Designing a nanobody against a toprim domain-containing protein

The target is a toprim domain-containing protein from Bacillota, possibly a single domain of it: LIAQDKRNNVVFKWREHGGKGKVIGADRQGTASIKNKRGSFKQVLPNNNPHTGFSVDVGRPNKIHFFESPIDLLSYWSIQENQLQNTRLISMNGLKPKTVAQSYIEARKEGLSIKEMVLAVDNDQGGKEFIDKMNQIVNADLIRADIPKGAKDWNEELKKNGKSIQPVASRLRNKQTEQELSMNG

The starting binder is a nanobody (VHH): QVQLVETGGGLVQPGGSLRLSCTASGFTISGYLMNWVRQAPGKGLEWLSSILEKIDLILYADSVKGRFTISRDNAKNTLYLQMNSLQPDDTAVYFCAKQLKFFGIGSYDYWGQGTQVTVSS

Folding the sequences together gives this model.
């Protein structure tokens, strides 16, 4: 059992670069529904663990998605919109197997029942080698890849779909609380 | 044939230290997730620490973090557990265990007979 010991459950505030104020999390899952249900809230929390980097929770996670950068993370979220539910999105800031392992352990310590780890890395040689490496060390029932089909990375894939990250970035900025944000969608 | 042999247990006074060794044969420890677990009298298994060289991962249970150190010597194919600041509730049989893949936590493929550690005045 992983208790909700706040000293052991690392919840970091995400800090936006470039002189803007802080942006706190995102809607947990269709957070419009949370605002329609008083006293009920699906939580999207920015999380900056020294071992995991930038992260966003969409709903109560039962899976984790891993990205090479925060822009890839936001791009993936922008592509998925309301289709993305119950997941923790994590930027590894590179290709870091240790971050995958540690993120799983930390989620289990938080009491989350993680059923799937999704490697949403770039569609290039580095990403393919990373996927191969992770498949050697992680149970196949727990891990899969989800790479962009029509572009090298998720940001380029987003641009090909004629979309931008501004809607999800704005949702993160518009939630002025340190620990609450709207969910994907 | 896969074997794991733990050594280094014994009787130690509170506050004392011990180093446990686990020598592996039939496989190379650097290729696998290696674990230390213990079982106190009348209790279930308690995971203590893990090491996976491929990704430079070292993990500790909160109960031993800061007091125990996992390490390995690949030339000797041996896993170590350095235990400092031992207290009576560390009394247990200590096992090393091989695990095929990460995230099958608690699914140990092989483990040894264990070594007894007794912390008492």
């Amino acid at each position: 059992l992983i208790a909700q010991d706040k000293r052991n459950n690392v919840v970091f505030k995400w800090r936006e670069h470039g002189g803007k104020g802080k942006v706190i999390g995102a809607d947990r899952q269709g957070t419009a529904s949370i605002k329609n249900k008083r006293g009920s809230f699906k939580q999207v929390l920015p999380n900056n663990n020294p071992h995991t980097g930038f992260s966003v929770d969409v709903g109560r996670p039962n899976k984790i998605h891993f990205f090479e950068s925060p822009i890839d993370l936001l791009s993936y979220w922008s592509i998925q919109e309301n289709q993305l539910q119950n997941t923790r999105l994590i930027s590894m800031n590179g290709l870091k197997p240790k971050t995958v392992a540690q993120s799983y352990i930390e989620a289990r310590k938080e009491g989350l029942s993680i059923k799937e780890m999704v490697l949403a890395v770039d569609n290039d040689q580095g990403g393919k080698e990373f996927i191969d490496k992770m498949n050697q060390i992680v149970n196949a029932d727990l891990i899969r890849a989800d790479i962009p089909k029509g572009a090298k990375d998720w940001n380029e894939e987003l641009k090909k779909n004629g979309k931008s990250i501004q809607p999800v970035a704005s949702r993160l900025r518009n939630k002025q609380t340190e620990q609450e944000l709207s969910m994907n969608g | 044939q896969v074997q794991l042999v733990e050594t280094g247990g014994g009787l130690v006074q509170p506050g004392g230290s011990l180093r446990l060794s686990c020598t592996a044969s039939g496989f190379t420890i650097s290729g696998y997730l290696m674990n230390w677990v213990r079982q106190a009298p009348g209790k279930g298994l308690e995971w203590l620490s893990s090491i996976l060289e491929k990704i430079d991962l070292i993990l500790y249970a909160d109960s031993v973090k800061g007091r125990f150190t996992i390490s390995r010597d690949n030339a000797k194919n041996t896993l170590y557990l350095q235990m400092n600041s031992l207290q009576p509730d560390d009394t247990a049989v200590y096992f090393c265990a091989k695990q095929l893949k990460f995230f099958g936590i608690g699914s140990y493929d092989y483990w040894g007979q264990g070594t007894q550690v007794t912390v008492s005045s």

Residues are numbered sequentially along each chain, without an antibody scheme. The target site includes helical residues P97, K98, A101, Q102, Y104, I105, E106 and K109, and a second helical stretch with K133, N135, Q136 and I137. Strand residue M117 and loop residues V138, N139, A140 and L142 complete it.

Every structure here is predicted, and every binding outcome is computed from those structures rather than measured. Each mutant is built on the best design so far and compared with it.

We begin with K54→Q in the binder's CDR2 loop, plus F102→H and F103→L in CDR3. The starting nanobody cannot be placed reliably on the target, so what its residues touch is unknown. Predicted affinity decreases. The mutant's placement is also uncertain, and no single mutation can be blamed.

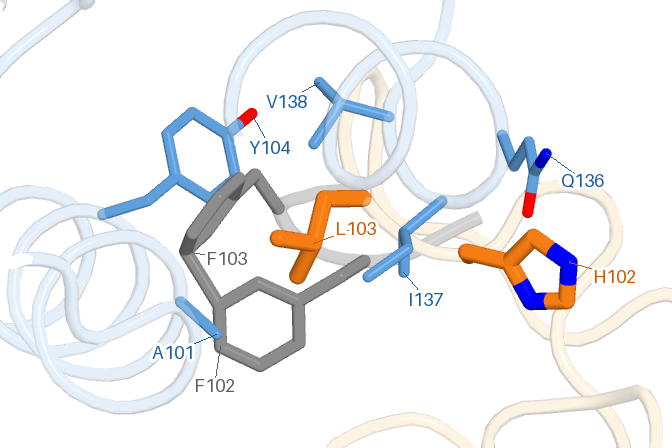
F103→L and F102→H near target Y104 and I137, with the old binder overlaid on the new pose, old side chains gray, new ones orange and target residues blue. Dashes in these pictures mark polar contacts in a single prediction; the text follows the consensus of the predictions, so the two can differ.

L52→I, K54→H and F103→G alter two CDR2 side chains and strip a ring from CDR3. The combination is predicted to be harmless but brings no gain, so it is set aside. No dependable binding geometry emerges.

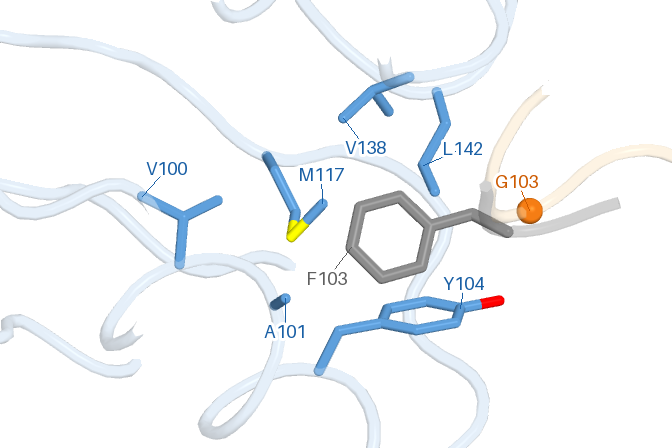
F103→G near target Y104, M117 and L142.

F103→W enlarges that ring. Predicted affinity stays about the same, and phenylalanine remains. With the placement still unresolved, we cannot say how tryptophan fits.

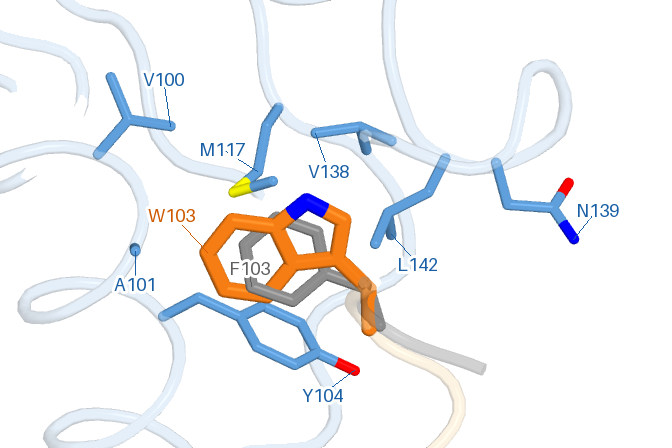
F103→W near target Y104, M117 and V138.

I55→E replaces a hydrophobic CDR2 side chain with an acid. This mutant is expected to be a weaker binder. Burying a charge could be costly, but there are no trustworthy contacts to confirm that.

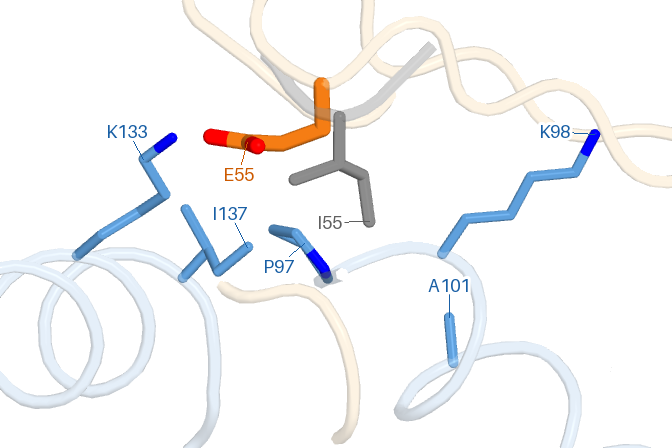
I55→E near target P97, K133 and I137.

L57→H puts a polar ring in place of another CDR2 hydrophobe. The predicted effect is negative, again without a reliable structure to explain it. The starting sequence remains the best design so far.

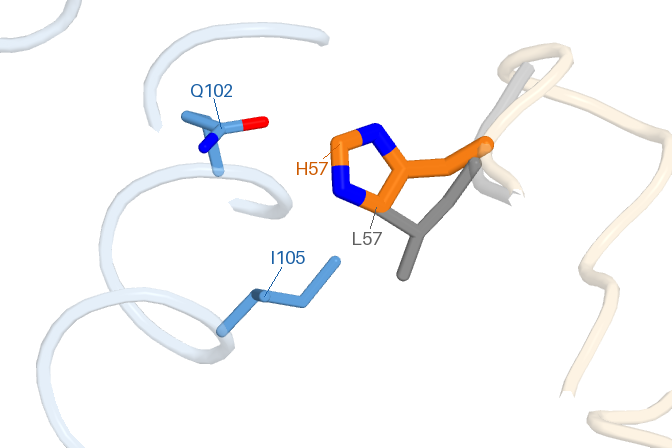
L57→H near target Q102 and I105, with the old binder overlaid.

K54→Q and F103→L now appear with I105→F, which adds a ring farther along the binder's CDR3. Predicted affinity is essentially unchanged, the placement stays uncertain, and none of the three is kept.

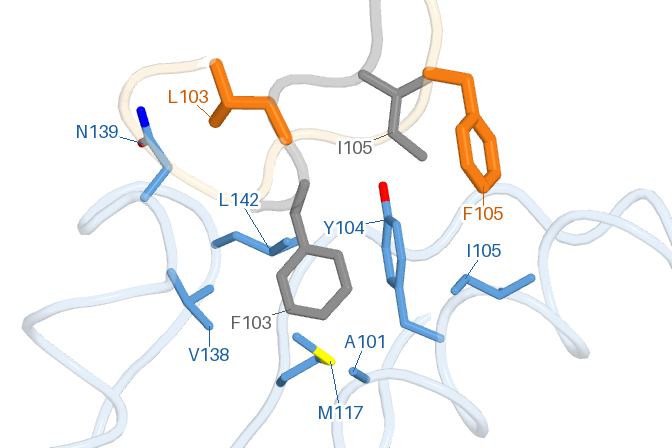
Binder mutations F103→L and I105→F near target Y104, N139 and L142.

L52→I, taken alone, moves a side-chain branch closer to the CDR2 backbone. It is predicted to be helpful and is carried forward. I52 has no consistent target partner at this stage, so contacts do not explain the gain. An effect on loop shape is possible.

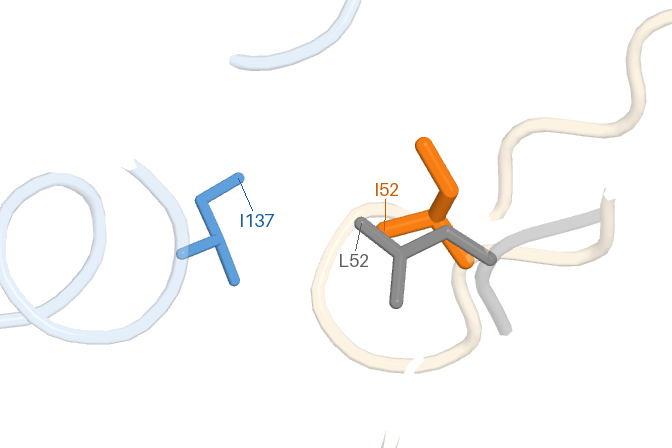
L52→I near target I137.

Next come L33→I in CDR1 and F102→L and G104→Q in CDR3. In the best design so far, L33 grazes target I137, F102 forms a backbone hydrogen bond with it, and G104 brushes target Y104, N139, D141 and L142. Predicted affinity increases greatly, and all three mutations are kept.

I33 still only grazes target I137. L102 now pairs its backbone with those of target I137 and N139 and lies against I137 and V138, while Q104 rests on target N139. The binder shifts, bringing F103 against target L142. It gives up hydrogen bonds from K54 to target Q136, from its own I105 to target N139, and between the backbones of F103 and target N139. Leucine may let CDR3 fit the target loop more closely, but the mutations cannot be credited separately.

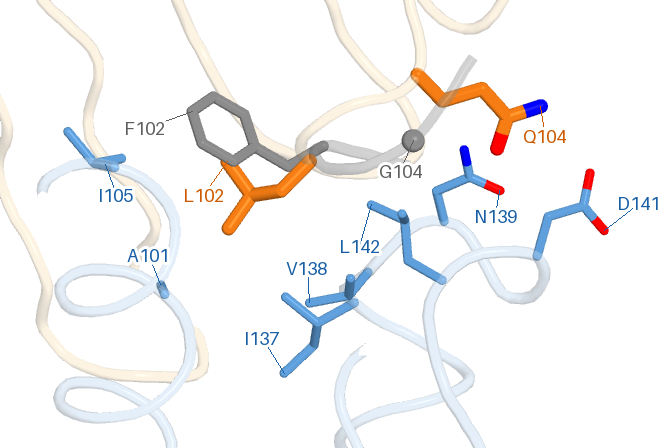
F102→L and G104→Q near target I137, V138 and N139.

F103→L is now made alone. The phenylalanine nestles among target A101, Y104, I105, M117 and L142, with a backbone hydrogen bond to N139. The mutant is expected to be a much weaker binder. Leucine rests only on target N139, and the shifted binder loses packing against target K98, Q102 and I137. The broad ring probably fills a hydrophobic pocket that leucine cannot. Earlier changes here may have mattered less because those designs had no settled fit to lose.

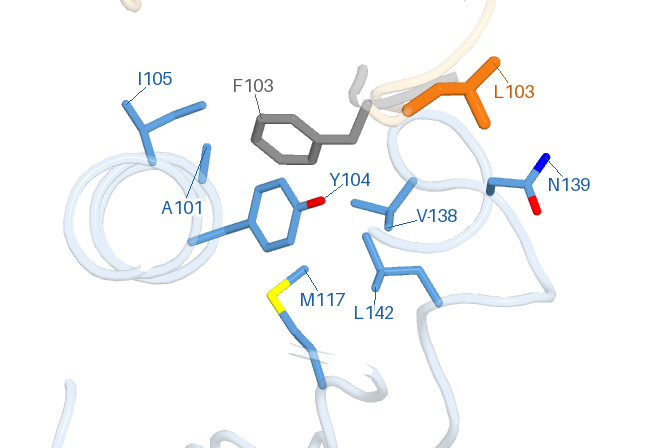
F103→L near target A101, Y104, M117 and L142.

K101→Q removes a charge from CDR3. The lysine lies along target Q136 through N139 and hydrogen-bonds to the backbone of N135. The mutation is predicted to be harmful. Glutamine keeps that bond and adds one to the backbone of target V138, but loses packing against target Q136, while Q104 slips off target N139. The extra bond apparently does not compensate for the lost packing or charge.

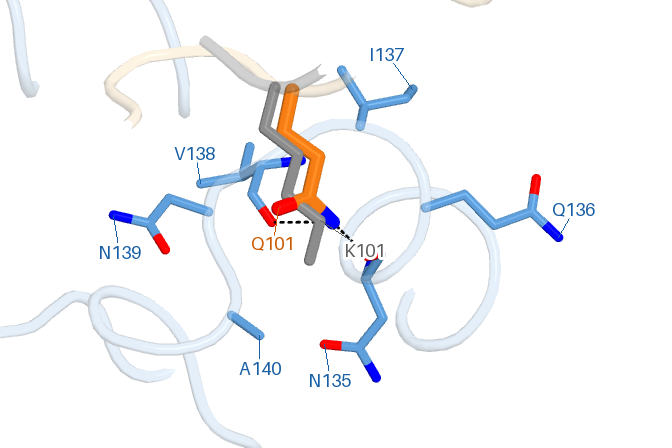
K101→Q near target N135 through A140, with the old binder overlaid.

I55→V trims one carbon from a side chain touching target P97 and I137. The predicted effect is positive, and V55 joins the best design so far. Valine keeps both partners and adds target K133, while a shift brings L59 against target A101. Binder D56 loses its contacts with target K98, including a salt bridge. The smaller hydrophobe may seat CDR2 well enough to outweigh that loss.

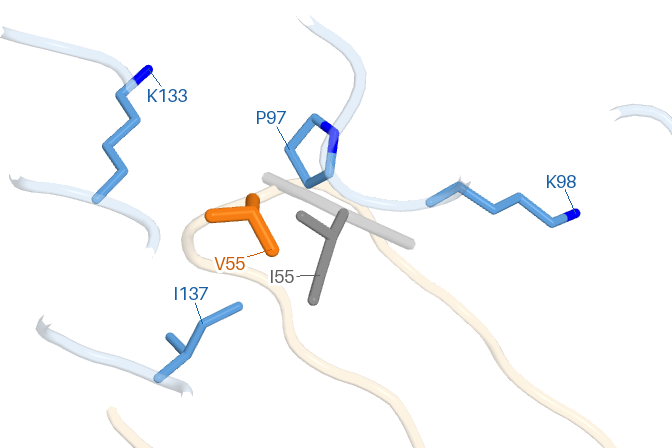
I55→V near target P97, K133 and I137.

L57→D, L59→N and K101→R come together. L57 touches target K98, L59 covers target A101 and I105, and K101 follows target N135 through V138. Predicted affinity decreases sharply, and the binder can no longer be placed with confidence. Making two packing leucines polar is a plausible cause, though arginine may contribute.

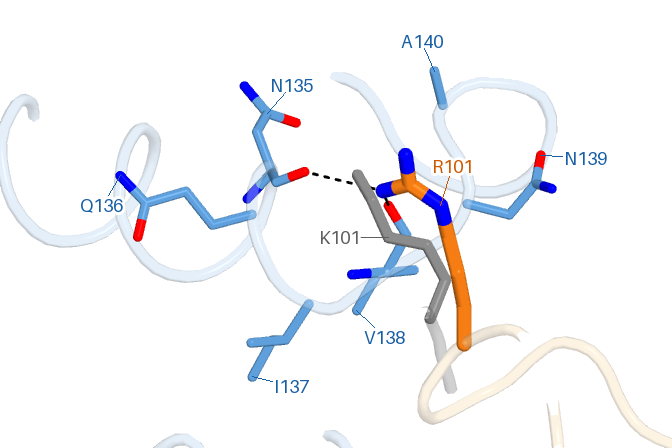
K101→R near target N135, Q136 and V138.

Another mutant combines V55→I, L57→A and Q104→R. Beforehand, V55 touches target P97, K133 and I137, L57 touches target K98, and Q104 touches target N139. It is expected to be a weaker binder. All three positions keep their partners, and the shifted binder gains contacts elsewhere, so the contacts do not explain the decline. Undoing the favorable valine mutation may account for some of it.

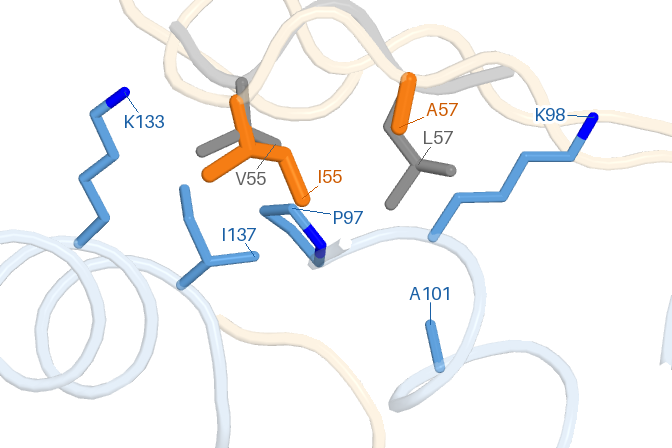
V55→I and L57→A near target P97, K98 and I137.

Now consider L59→I with L100→Y and Y108→P in CDR3. L59 lies against target A101 and I105, L100 just reaches target Q136, and Y108 has no regular partner. The predicted effect is strongly negative. I59 retains only target I105, Y100 still skims target Q136, and P108 grazes target L1. The binder moves, and Q104 leaves target N139. Poorer packing at position 59 or a proline-distorted CDR3 could be responsible.

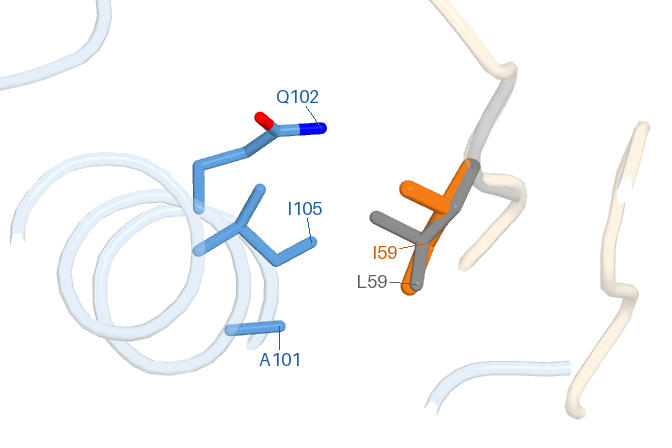
L59→I near target A101, Q102 and I105, with the old binder overlaid.

F103→N substitutes a small amide for the ring lying among target A101, Y104, I105, M117 and L142. It is predicted to be very harmful. Asparagine makes only a backbone hydrogen bond to target Y104. As the binder shifts, L102 trades packing against target I137 for A101, Q104 leaves target N139, and framework D62 loses its salt bridge with target K109. Like the leucine mutant, this suggests that the ring anchors the surrounding interface.

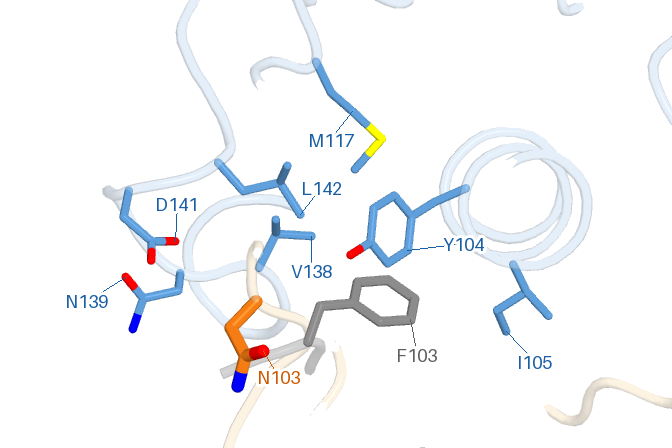
F103→N near target Y104, M117 and L142.

I52→N, V55→I and Q104→E alter both CDR2 and CDR3. By now I52 rests against target I137, V55 against target P97, K133 and I137, and Q104 against target N139. Predicted affinity decreases greatly. I55 and E104 keep those partners, but N52 has no stable contact. L102 loses its packing against target I137, although K101 gains some against target N139. Thinner hydrophobic cover over target I137 is a likely factor, though no mutation is isolated.

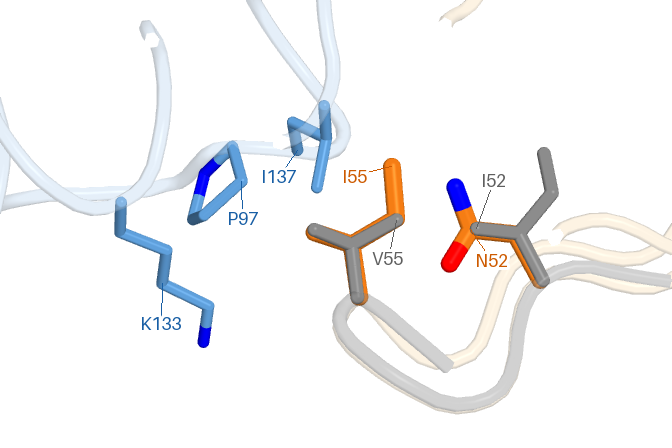
V55→I and I52→N near target P97, K133 and I137, with the old binder overlaid.

The best design overall carries L33→I, L52→I, I55→V, F102→L and G104→Q. It has a confidently modelled interface and is expected to be a much stronger binder than the start. Its sequence is: QVQLVETGGGLVQPGGSLRLSCTASGFTISGYIMNWVRQAPGKGLEWLSSIIEKVDLILYADSVKGRFTISRDNAKNTLYLQMNSLQPDDTAVYFCAKQLKLFQIGSYDYWGQGTQVTVSS

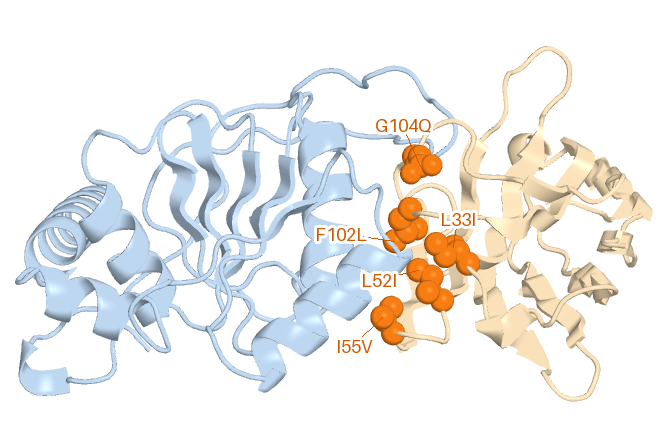
The final complex, with the target pale blue, the binder pale orange and side chains that differ from the start as orange spheres.

For this target, the predictions favor a CDR3 that combines hydrophobic packing with backbone hydrogen bonds. Phenylalanine at binder position 103 fills the pocket around target Y104, M117 and L142. Lysine at 101 is preferred to glutamine along target N135 through V138. L102 pairs with the target backbone at I137 and N139, and Q104 rests on target N139, though their benefit is seen only jointly with I33.

In CDR2, the predictions favor aliphatic side chains: isoleucine at 52 and compact valine at 55 over target I137 and, on less direct evidence, leucines at 57 and 59 along the target helix from K98 to I105. Binder D62 adds a salt bridge to target K109, but sits near the like charge of target E106 and is never varied. The predictions argue against replacing the ring at 103 with a smaller side chain, making the CDR2 hydrophobes polar, or assuming that an added hydrogen bond will repay lost packing.